# Minibinder variants against a bacterial putative endonuclease

Target, a putative endonuclease from bacteria: MSDWFVYVLRCGDGSLYTGITTDVARRLAEHASGGPRAAKYLRGRGPLELAFSVPVGGKSAALSLEGWIKRLPKRRKELFVTGLLLWPGQG

Starting minibinder: SPASWFLRNGPSGESLKAFIETLADIYREGDYDIFDFEAQSVESLEDALAIIRYGERLIAAASDELVSPRVRRGALRVLRAFRERVERLLRERA

A model of the two together, with the target as the first chain:
């Protein structure tokens, strides 16, 4: 059983995108290709760069962390990707 | 951890600009309590200190084309304030 990851991408316009996956490299390639598996939000926002990824185990944990990150105001989200802001339940 | 990722990989141009501008916004708005360093463990404070010191080096080396001198100065003032606070807390808990 594969671990789930939470990842954050830096878009070409400076914005951040948060997602989950079992395979960060594959998911990045899908987003960069611009094909039907790429997220609609990322359309035209390249080049994409991985700003952060972390294994979180199960899908439920990954969805929880993803939601928490998505709800952060941009200033806090930026601090989170540097490690200056910790998330709940970090062990 | 986010700290480990940041230290190993370093920010690229857009990520570095975002880092500096975020800190400059904190300076401009006086939002120094955005992160509660006093609630953090010694380990978390040590991670924060590493990020702060690395960030100071990155910002000092950033070109004027990436960010203006005013933005750079504001960002550095915030990091210095954070560093002094974190160093004080670490000394108190030693």
């Amino acid at each position: 059983m594969s671990d789930w990851f939470v990842y954050v991408l830096r878009c070409g316009d400076g914005s951040l995108y948060t997602g989950i996956t079992t395979d960060v490299a594959r998911r990045l390639a899908e987003h960069a290709s611009g094909g039907p598996r790429a997220a609609k939000y990322l359309r035209g926002r390249g080049p994409l760069e991985l700003a952060f990824s972390v294994p979180v185990g199960g899908k439920s944990a990954a969805l929880s962390l993803e939601g928490w990150i998505k709800r952060l105001p941009k200033r806090r989200k930026e601090l989170f990707v540097t490690g200056l802001l910790l998330w709940p339940g970090q062990g | 951890s986010p700290a480990s990722w940041f230290l190993r990989n370093g920010p690229s141009g857009e990520s570095l600009k975002a880092f500096i501008e975020t800190l400059a916004d904190i300076y401009r708005e006086g939002d120094y309590d955005i992160f509660d360093f006093e609630a953090q463990s010694v380990e978390s404070l040590e991670d924060a200190l590493a990020i702060i010191r690395y960030g100071e080096r990155l910002i000092a080396a950033a070109s004027d084309e990436l960010v203006s001198p005013r933005v750079r100065r504001g960002a550095l003032r915030v990091l210095r304030a954070f560093r002094e606070r974190v160093e004080r807390l670490l000394r108190e808990r030693a």

Binding was never measured, so every structure and outcome here is a computed prediction.

## E14F

The binder with E14F was predicted to underperform the starting design, which remained the template, the best design so far. Binder Glu14 had rested against target Arg10, whereas the phenylalanine lay on target Thr82, and binder Ser15 lost its hydrogen bond to Arg10. New contacts elsewhere apparently did not compensate.

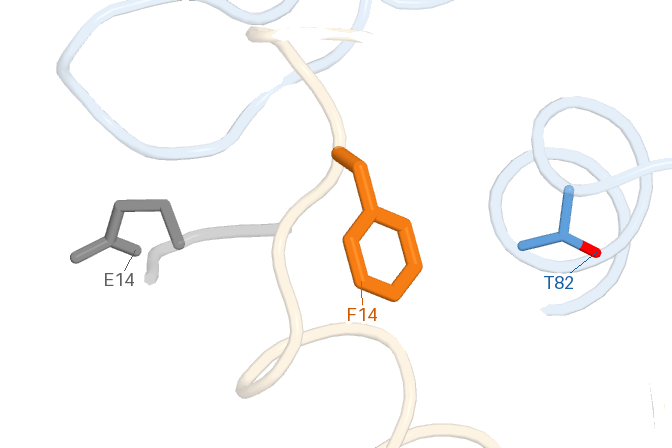
E14F beside target Thr82, with the old binder laid onto the new pose, the old side chain gray, the new one orange and the target blue. In every panel, a dashed line is a polar contact in that particular model; only those that persist from model to model count as bonds in the text.

## S12L

With S12L, predicted engagement with the target faded sharply. Ser12, in a binder loop, had hydrogen-bonded to target Glu49, which a leucine side chain cannot do. The variant could not be placed reliably, so blaming that lost bond is an inference.

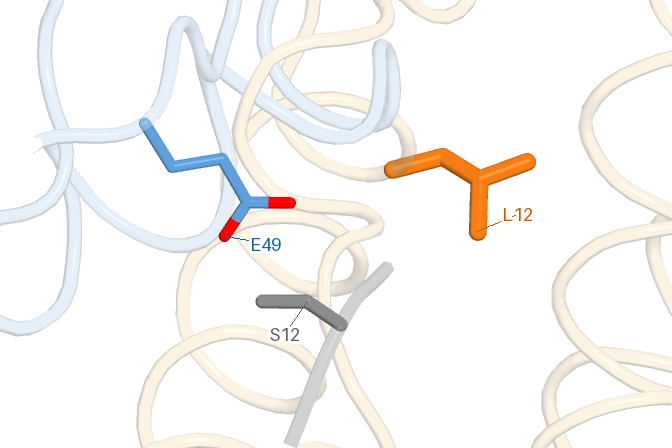
S12L laid onto the earlier design's pose, with target Glu49.

## E14R

The bottom line on E14R was much better predicted binding, and it became the template. From binder helix 2, the arginine kept the contact with target Arg10, reached Gly12 and Pro47, hydrogen-bonded to the backbone of Cys11 and Pro47, and formed a salt bridge with Glu49. A long, positive donor seemed to suit these acceptors, outweighing the lost bond from binder Trp5 to the backbone of target Ala51.

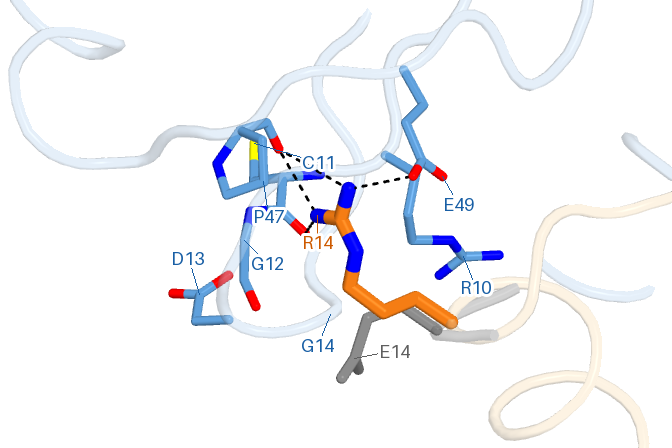
E14R among target Arg10, Cys11, Gly12, Pro47 and Glu49.

## D25S and F35W

Together, D25S and F35W were computed to be strongly destabilizing for binding, and no reliable pose emerged. Binder Asp25 had only grazed target Arg75, while the binder's loop residue Phe35 had lain against target Leu79, Leu84 and Leu85. Tryptophan may have been too bulky there, but this step could not separate the mutations.

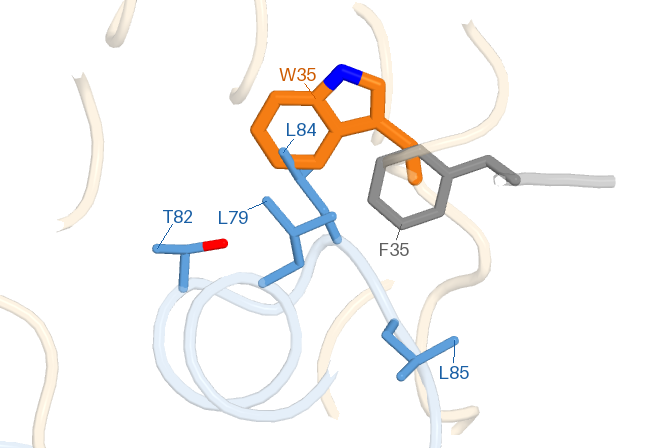
F35W laid onto the earlier design's pose, with target Leu79, Thr82, Leu84 and Leu85.

## S44Q

Put simply, S44Q was predicted to make the binder stick more tightly, and it was carried forward. Ser44, in binder helix 3, had scarcely reached target Leu86. The longer glutamine packed against it and hydrogen-bonded to the backbone of target Gln90, while binder Gln40 also settled onto Leu86.

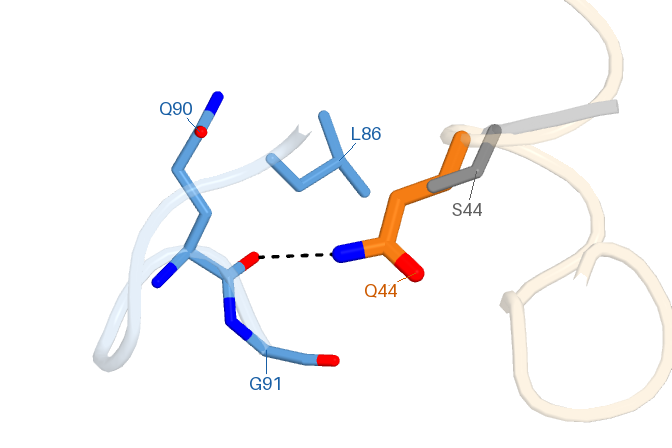
S44Q with target Leu86, Gln90 and Gly91.

## R14W

With R14W, modelled affinity worsened greatly, so the arginine stayed. Tryptophan lay against target Arg10, Asp13 and Gly14, but gave up the Glu49 salt bridge and the backbone bonds to Cys11 and Pro47. Bulk apparently could not replace that polar network.

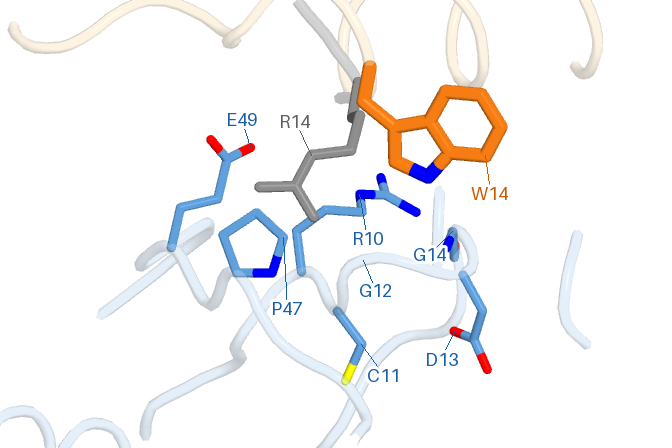
R14W with target Arg10 through Gly14, Pro47 and Glu49.

## F35I and F82W

The binder with F35I and F82W was predicted to outbind the template, and replaced it. Binder Ile35 kept target Leu79 and Leu84 but let go of Leu85. In binder helix 4, where Phe82 had made no steady contact, Trp82 reached Leu79 and Leu84 too. The pair may have covered this hydrophobic patch better, though neither mutation was tested alone.

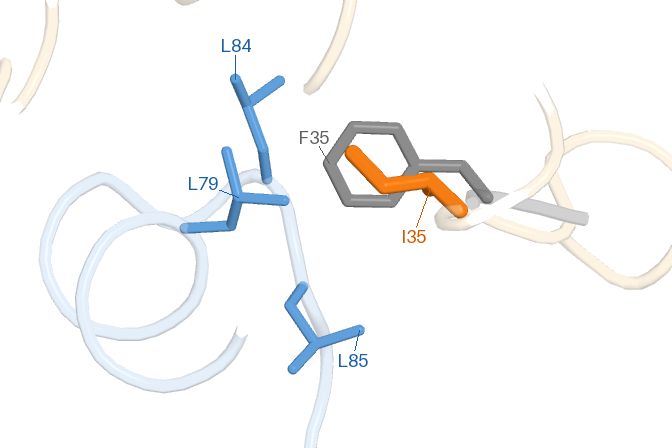
F35I with target Leu79, Leu84 and Leu85.

## I26L

The I26L variant's predicted engagement remained about steady, and the template was kept. In binder helix 2, Ile26 had touched target Arg75 and Leu79; leucine retained only Arg75. Binder Asp31 also lost its salt bridge to that arginine, and both losses seemed tolerable.

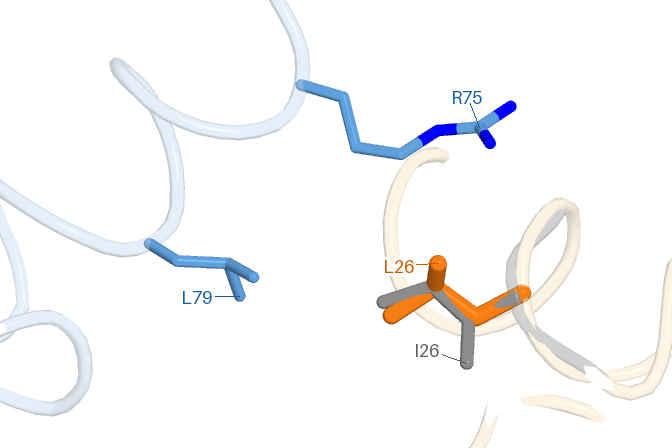
I26L with target Arg75 and Leu79.

## S15D

S15D left predicted binding essentially unaffected and was not adopted. This position in binder helix 2 traded a hydrogen bond with target Arg10 for a salt bridge. The aspartate also sat near target Glu49, however, and repulsion between the acids may have cancelled the gain.

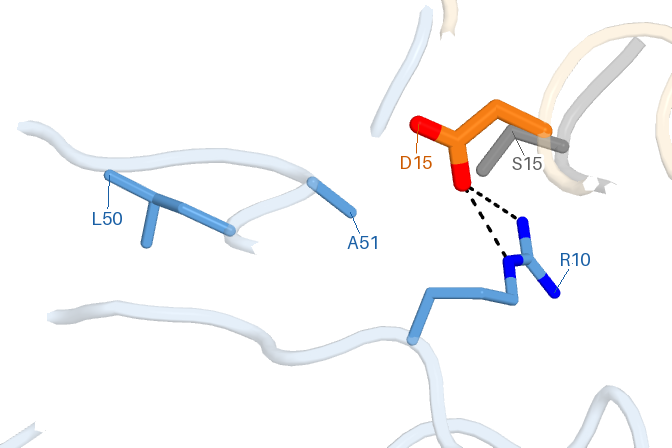
S15D with target Arg10, Leu50 and Ala51.

## I51P

The computed verdict on I51P was that it destabilized binding. Binder Ile51 had covered target Thr82, Gly83 and Leu84, whereas proline reached only Leu84. Lacking a backbone amide hydrogen, proline may also have disturbed binder helix 3. The template kept its isoleucine.

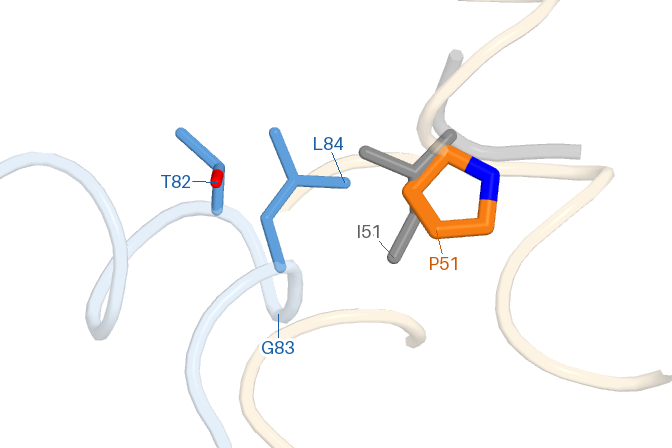
I51P with target Thr82, Gly83 and Leu84.

## I52L

With I52L, the binder was expected to stick much as before, and the template stood. Both isomers leaned on target Leu84 from binder helix 3, suggesting that this contact was indifferent to where the side chain branched.

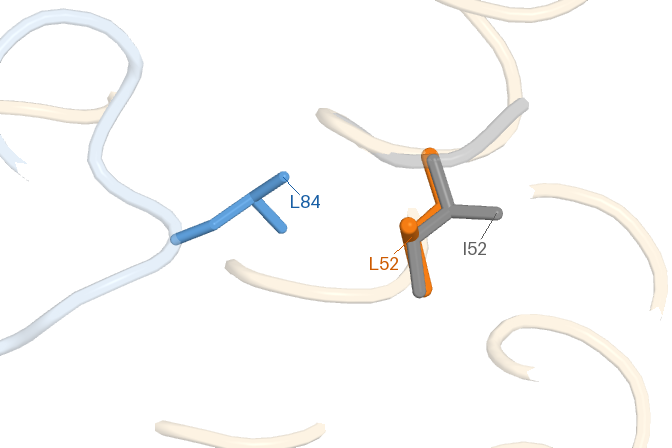
I52L beside target Leu84.

## I34V and I51F

With I34V and I51F, predicted affinity worsened. In the binder loop, Val34 still touched target Arg76 and Leu79, but lost the Arg75 contact and its own backbone's hydrogen bond to Arg76. Binder Phe51 kept target Thr82 and Leu84 but lost Gly83, and binder Ile52 came off Leu84. Either mutation could have been responsible, and neither was kept.

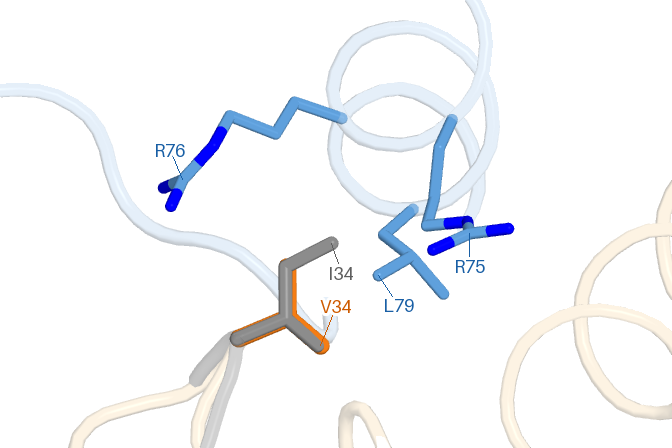
I34V with target Arg75, Arg76 and Leu79.

## F6S and S15W

The binder with F6S and S15W was predicted to underperform the template. Phe6, in binder helix 1, had rested on target Thr82, while serine merely brushed Val81. Binder Trp15 reached Thr82 but gave up serine's hydrogen bond to target Arg10. Both mutations removed a contact, so the cost could not be assigned to one.

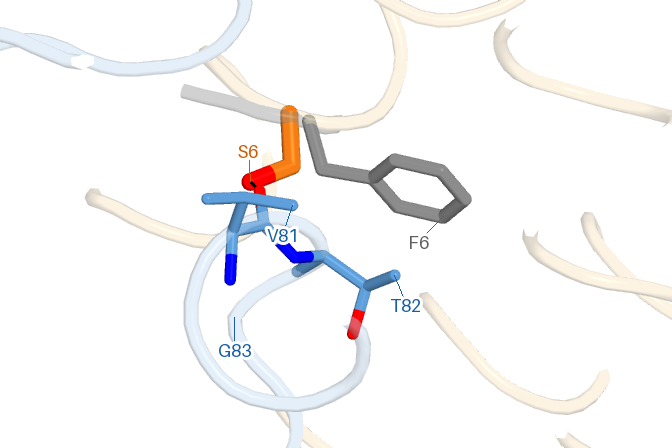
F6S with target Val81, Thr82 and Gly83.

## W5F and E29S

With W5F and E29S, modelled engagement held roughly steady, leaving the template unchanged. Like the tryptophan, Phe5 in binder helix 1 lay along the target strand at Leu50, Ala51 and Phe52, and it added Ser53. Binder Ser29 lost glutamate's salt bridge to target Arg75, but binder Asp25 formed one instead, perhaps compensating.

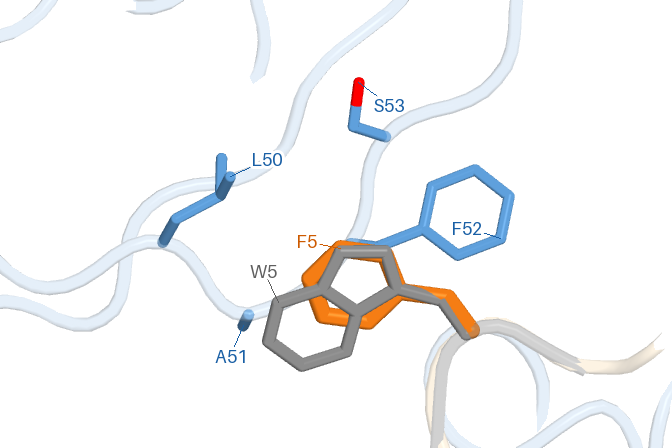
W5F with target Leu50, Ala51, Phe52 and Ser53.

## I26Q and Q44F

The upshot of I26Q with Q44F was far poorer predicted binding. Neither new side chain held a steady contact, so the packing on target Arg75, Leu79 and Leu86 from these positions disappeared, as did the bond to Gln90. The pose shifted, and binder Ser12 lost its bond to target Glu49. Either polarity swap might have caused the move.

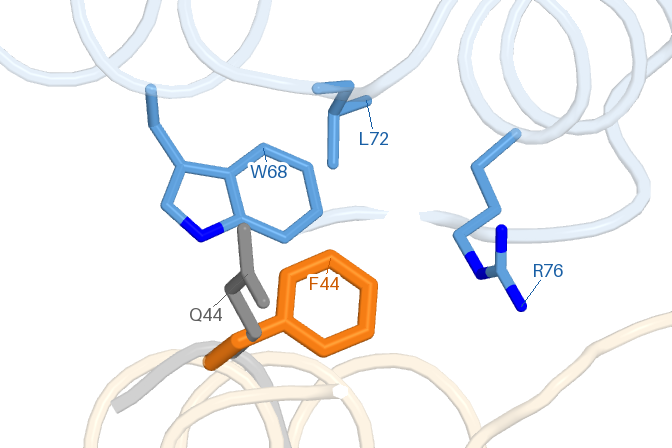
Q44F with target Trp68, Leu72 and Arg76, the old binder laid onto the new pose.

## I34H

I34H was computed to be about neutral for binding and was not retained. Histidine still lay against target Arg75 and Leu79, and hydrogen-bonded to Arg75. That bond may have offset the loss of the contacts with target Arg76, of binder Asp31's salt bridge and of binder Gln44's hydrogen bond.

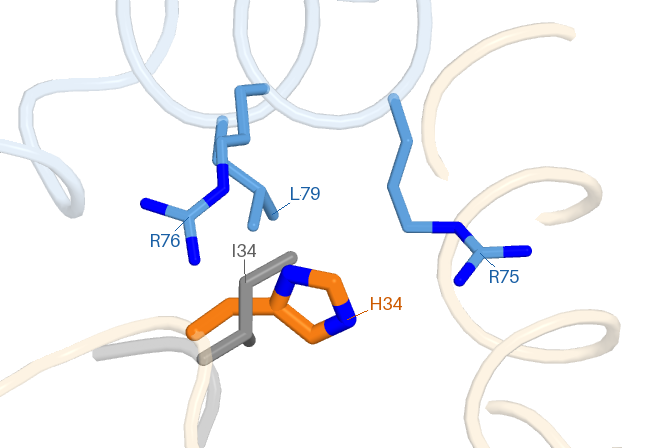
I34H with target Arg75, Arg76 and Leu79.

## D31K

In short, D31K was predicted to leave the binder sticking about as tightly, and the template stayed. Asp31, in a binder loop, had formed a salt bridge with target Arg75, which lysine hardly reached. Since even charge reversal was tolerated, that bridge probably contributed little.

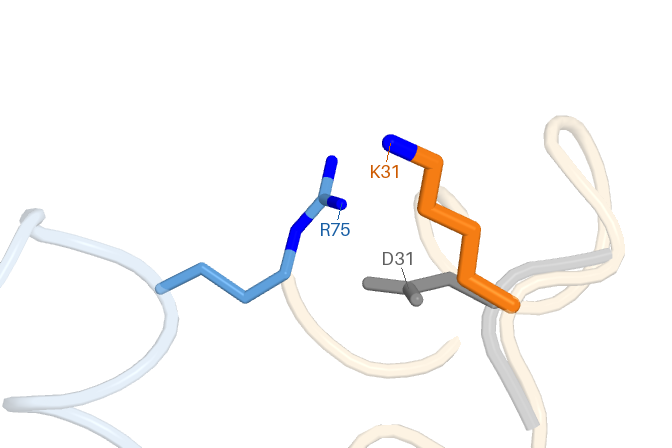
D31K beside target Arg75.

## W5Y

With W5Y, predicted affinity was maintained, and the template was again kept. Tyrosine preserved the packing on target Leu50, Ala51 and Phe52, added Ser53 and hydrogen-bonded to the Leu50 backbone. The contacts did not explain why these additions brought no gain.

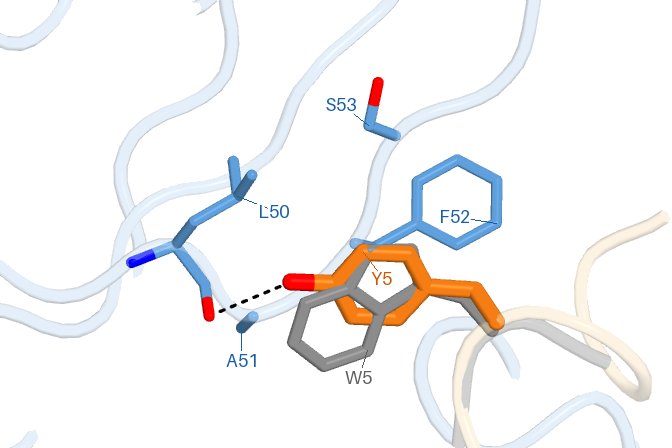
W5Y with target Leu50, Ala51, Phe52 and Ser53.

## T22W

The binder with T22W was predicted to fall far short of the template. Thr22, in binder helix 2, had nestled among target Arg75, Glu78 and Leu79. Tryptophan kept Leu79 and bonded to the Arg75 backbone, but the pose shifted and binder Arg14 lost its packing against target Arg10 and Glu49. The ring was probably too large for the site.

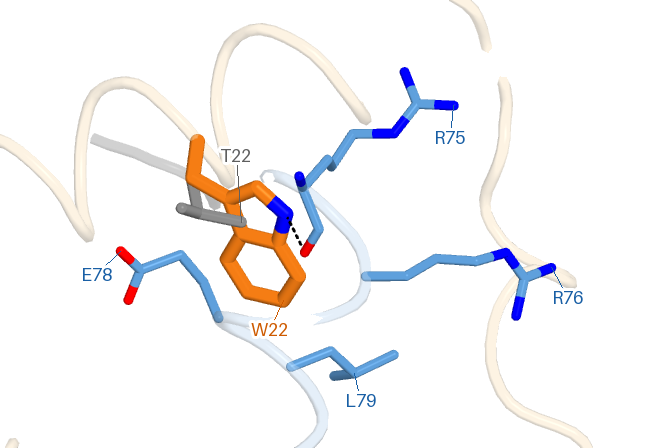
T22W with target Arg75, Arg76, Glu78 and Leu79.

## E14R, F35I, S44Q and F82W together

The best design of the series carried these four mutations and was predicted to bind far better than the start, with a confidently modelled interface.

Its sequence: SPASWFLRNGPSGRSLKAFIETLADIYREGDYDIIDFEAQSVEQLEDALAIIRYGERLIAAASDELVSPRVRRGALRVLRAWRERVERLLRERA

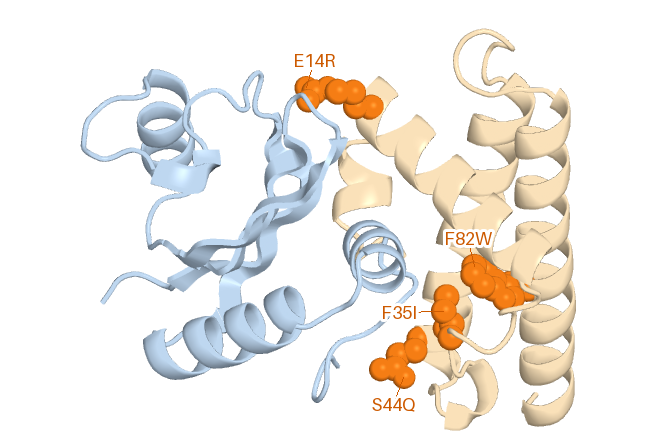
The final complex, with the target pale blue, the binder pale orange and side chains that differ from the start as orange spheres.

## What this target wants from a binder

Around target Arg10 and Glu49, the predictions favored hydrogen-bond donors: arginine at binder position 14, reaching both the acid and nearby backbone, and serine at 12. Aromatics at 14 and leucine at 12 were disfavored, while position 15 accepted serine or aspartate.

Over target Leu79, Thr82 and Leu84, they favored hydrophobic cover, supplied by binder Phe6, Phe19, Ile26, Ile51, Ile52 and the pairing of Ile35 with Trp82. They also preferred compact threonine to tryptophan at binder position 22, and glutamine to serine at 44, where it reached target Leu86 and Gln90. Every aromatic tried at binder position 5 served, and individual salt bridges to target Arg75 appeared dispensable.

The predictions argued against proline at binder position 51. They also disfavored the pairs that put a new aromatic at binder position 15, 35, 44 or 51, although in each case the accompanying mutation may have been responsible.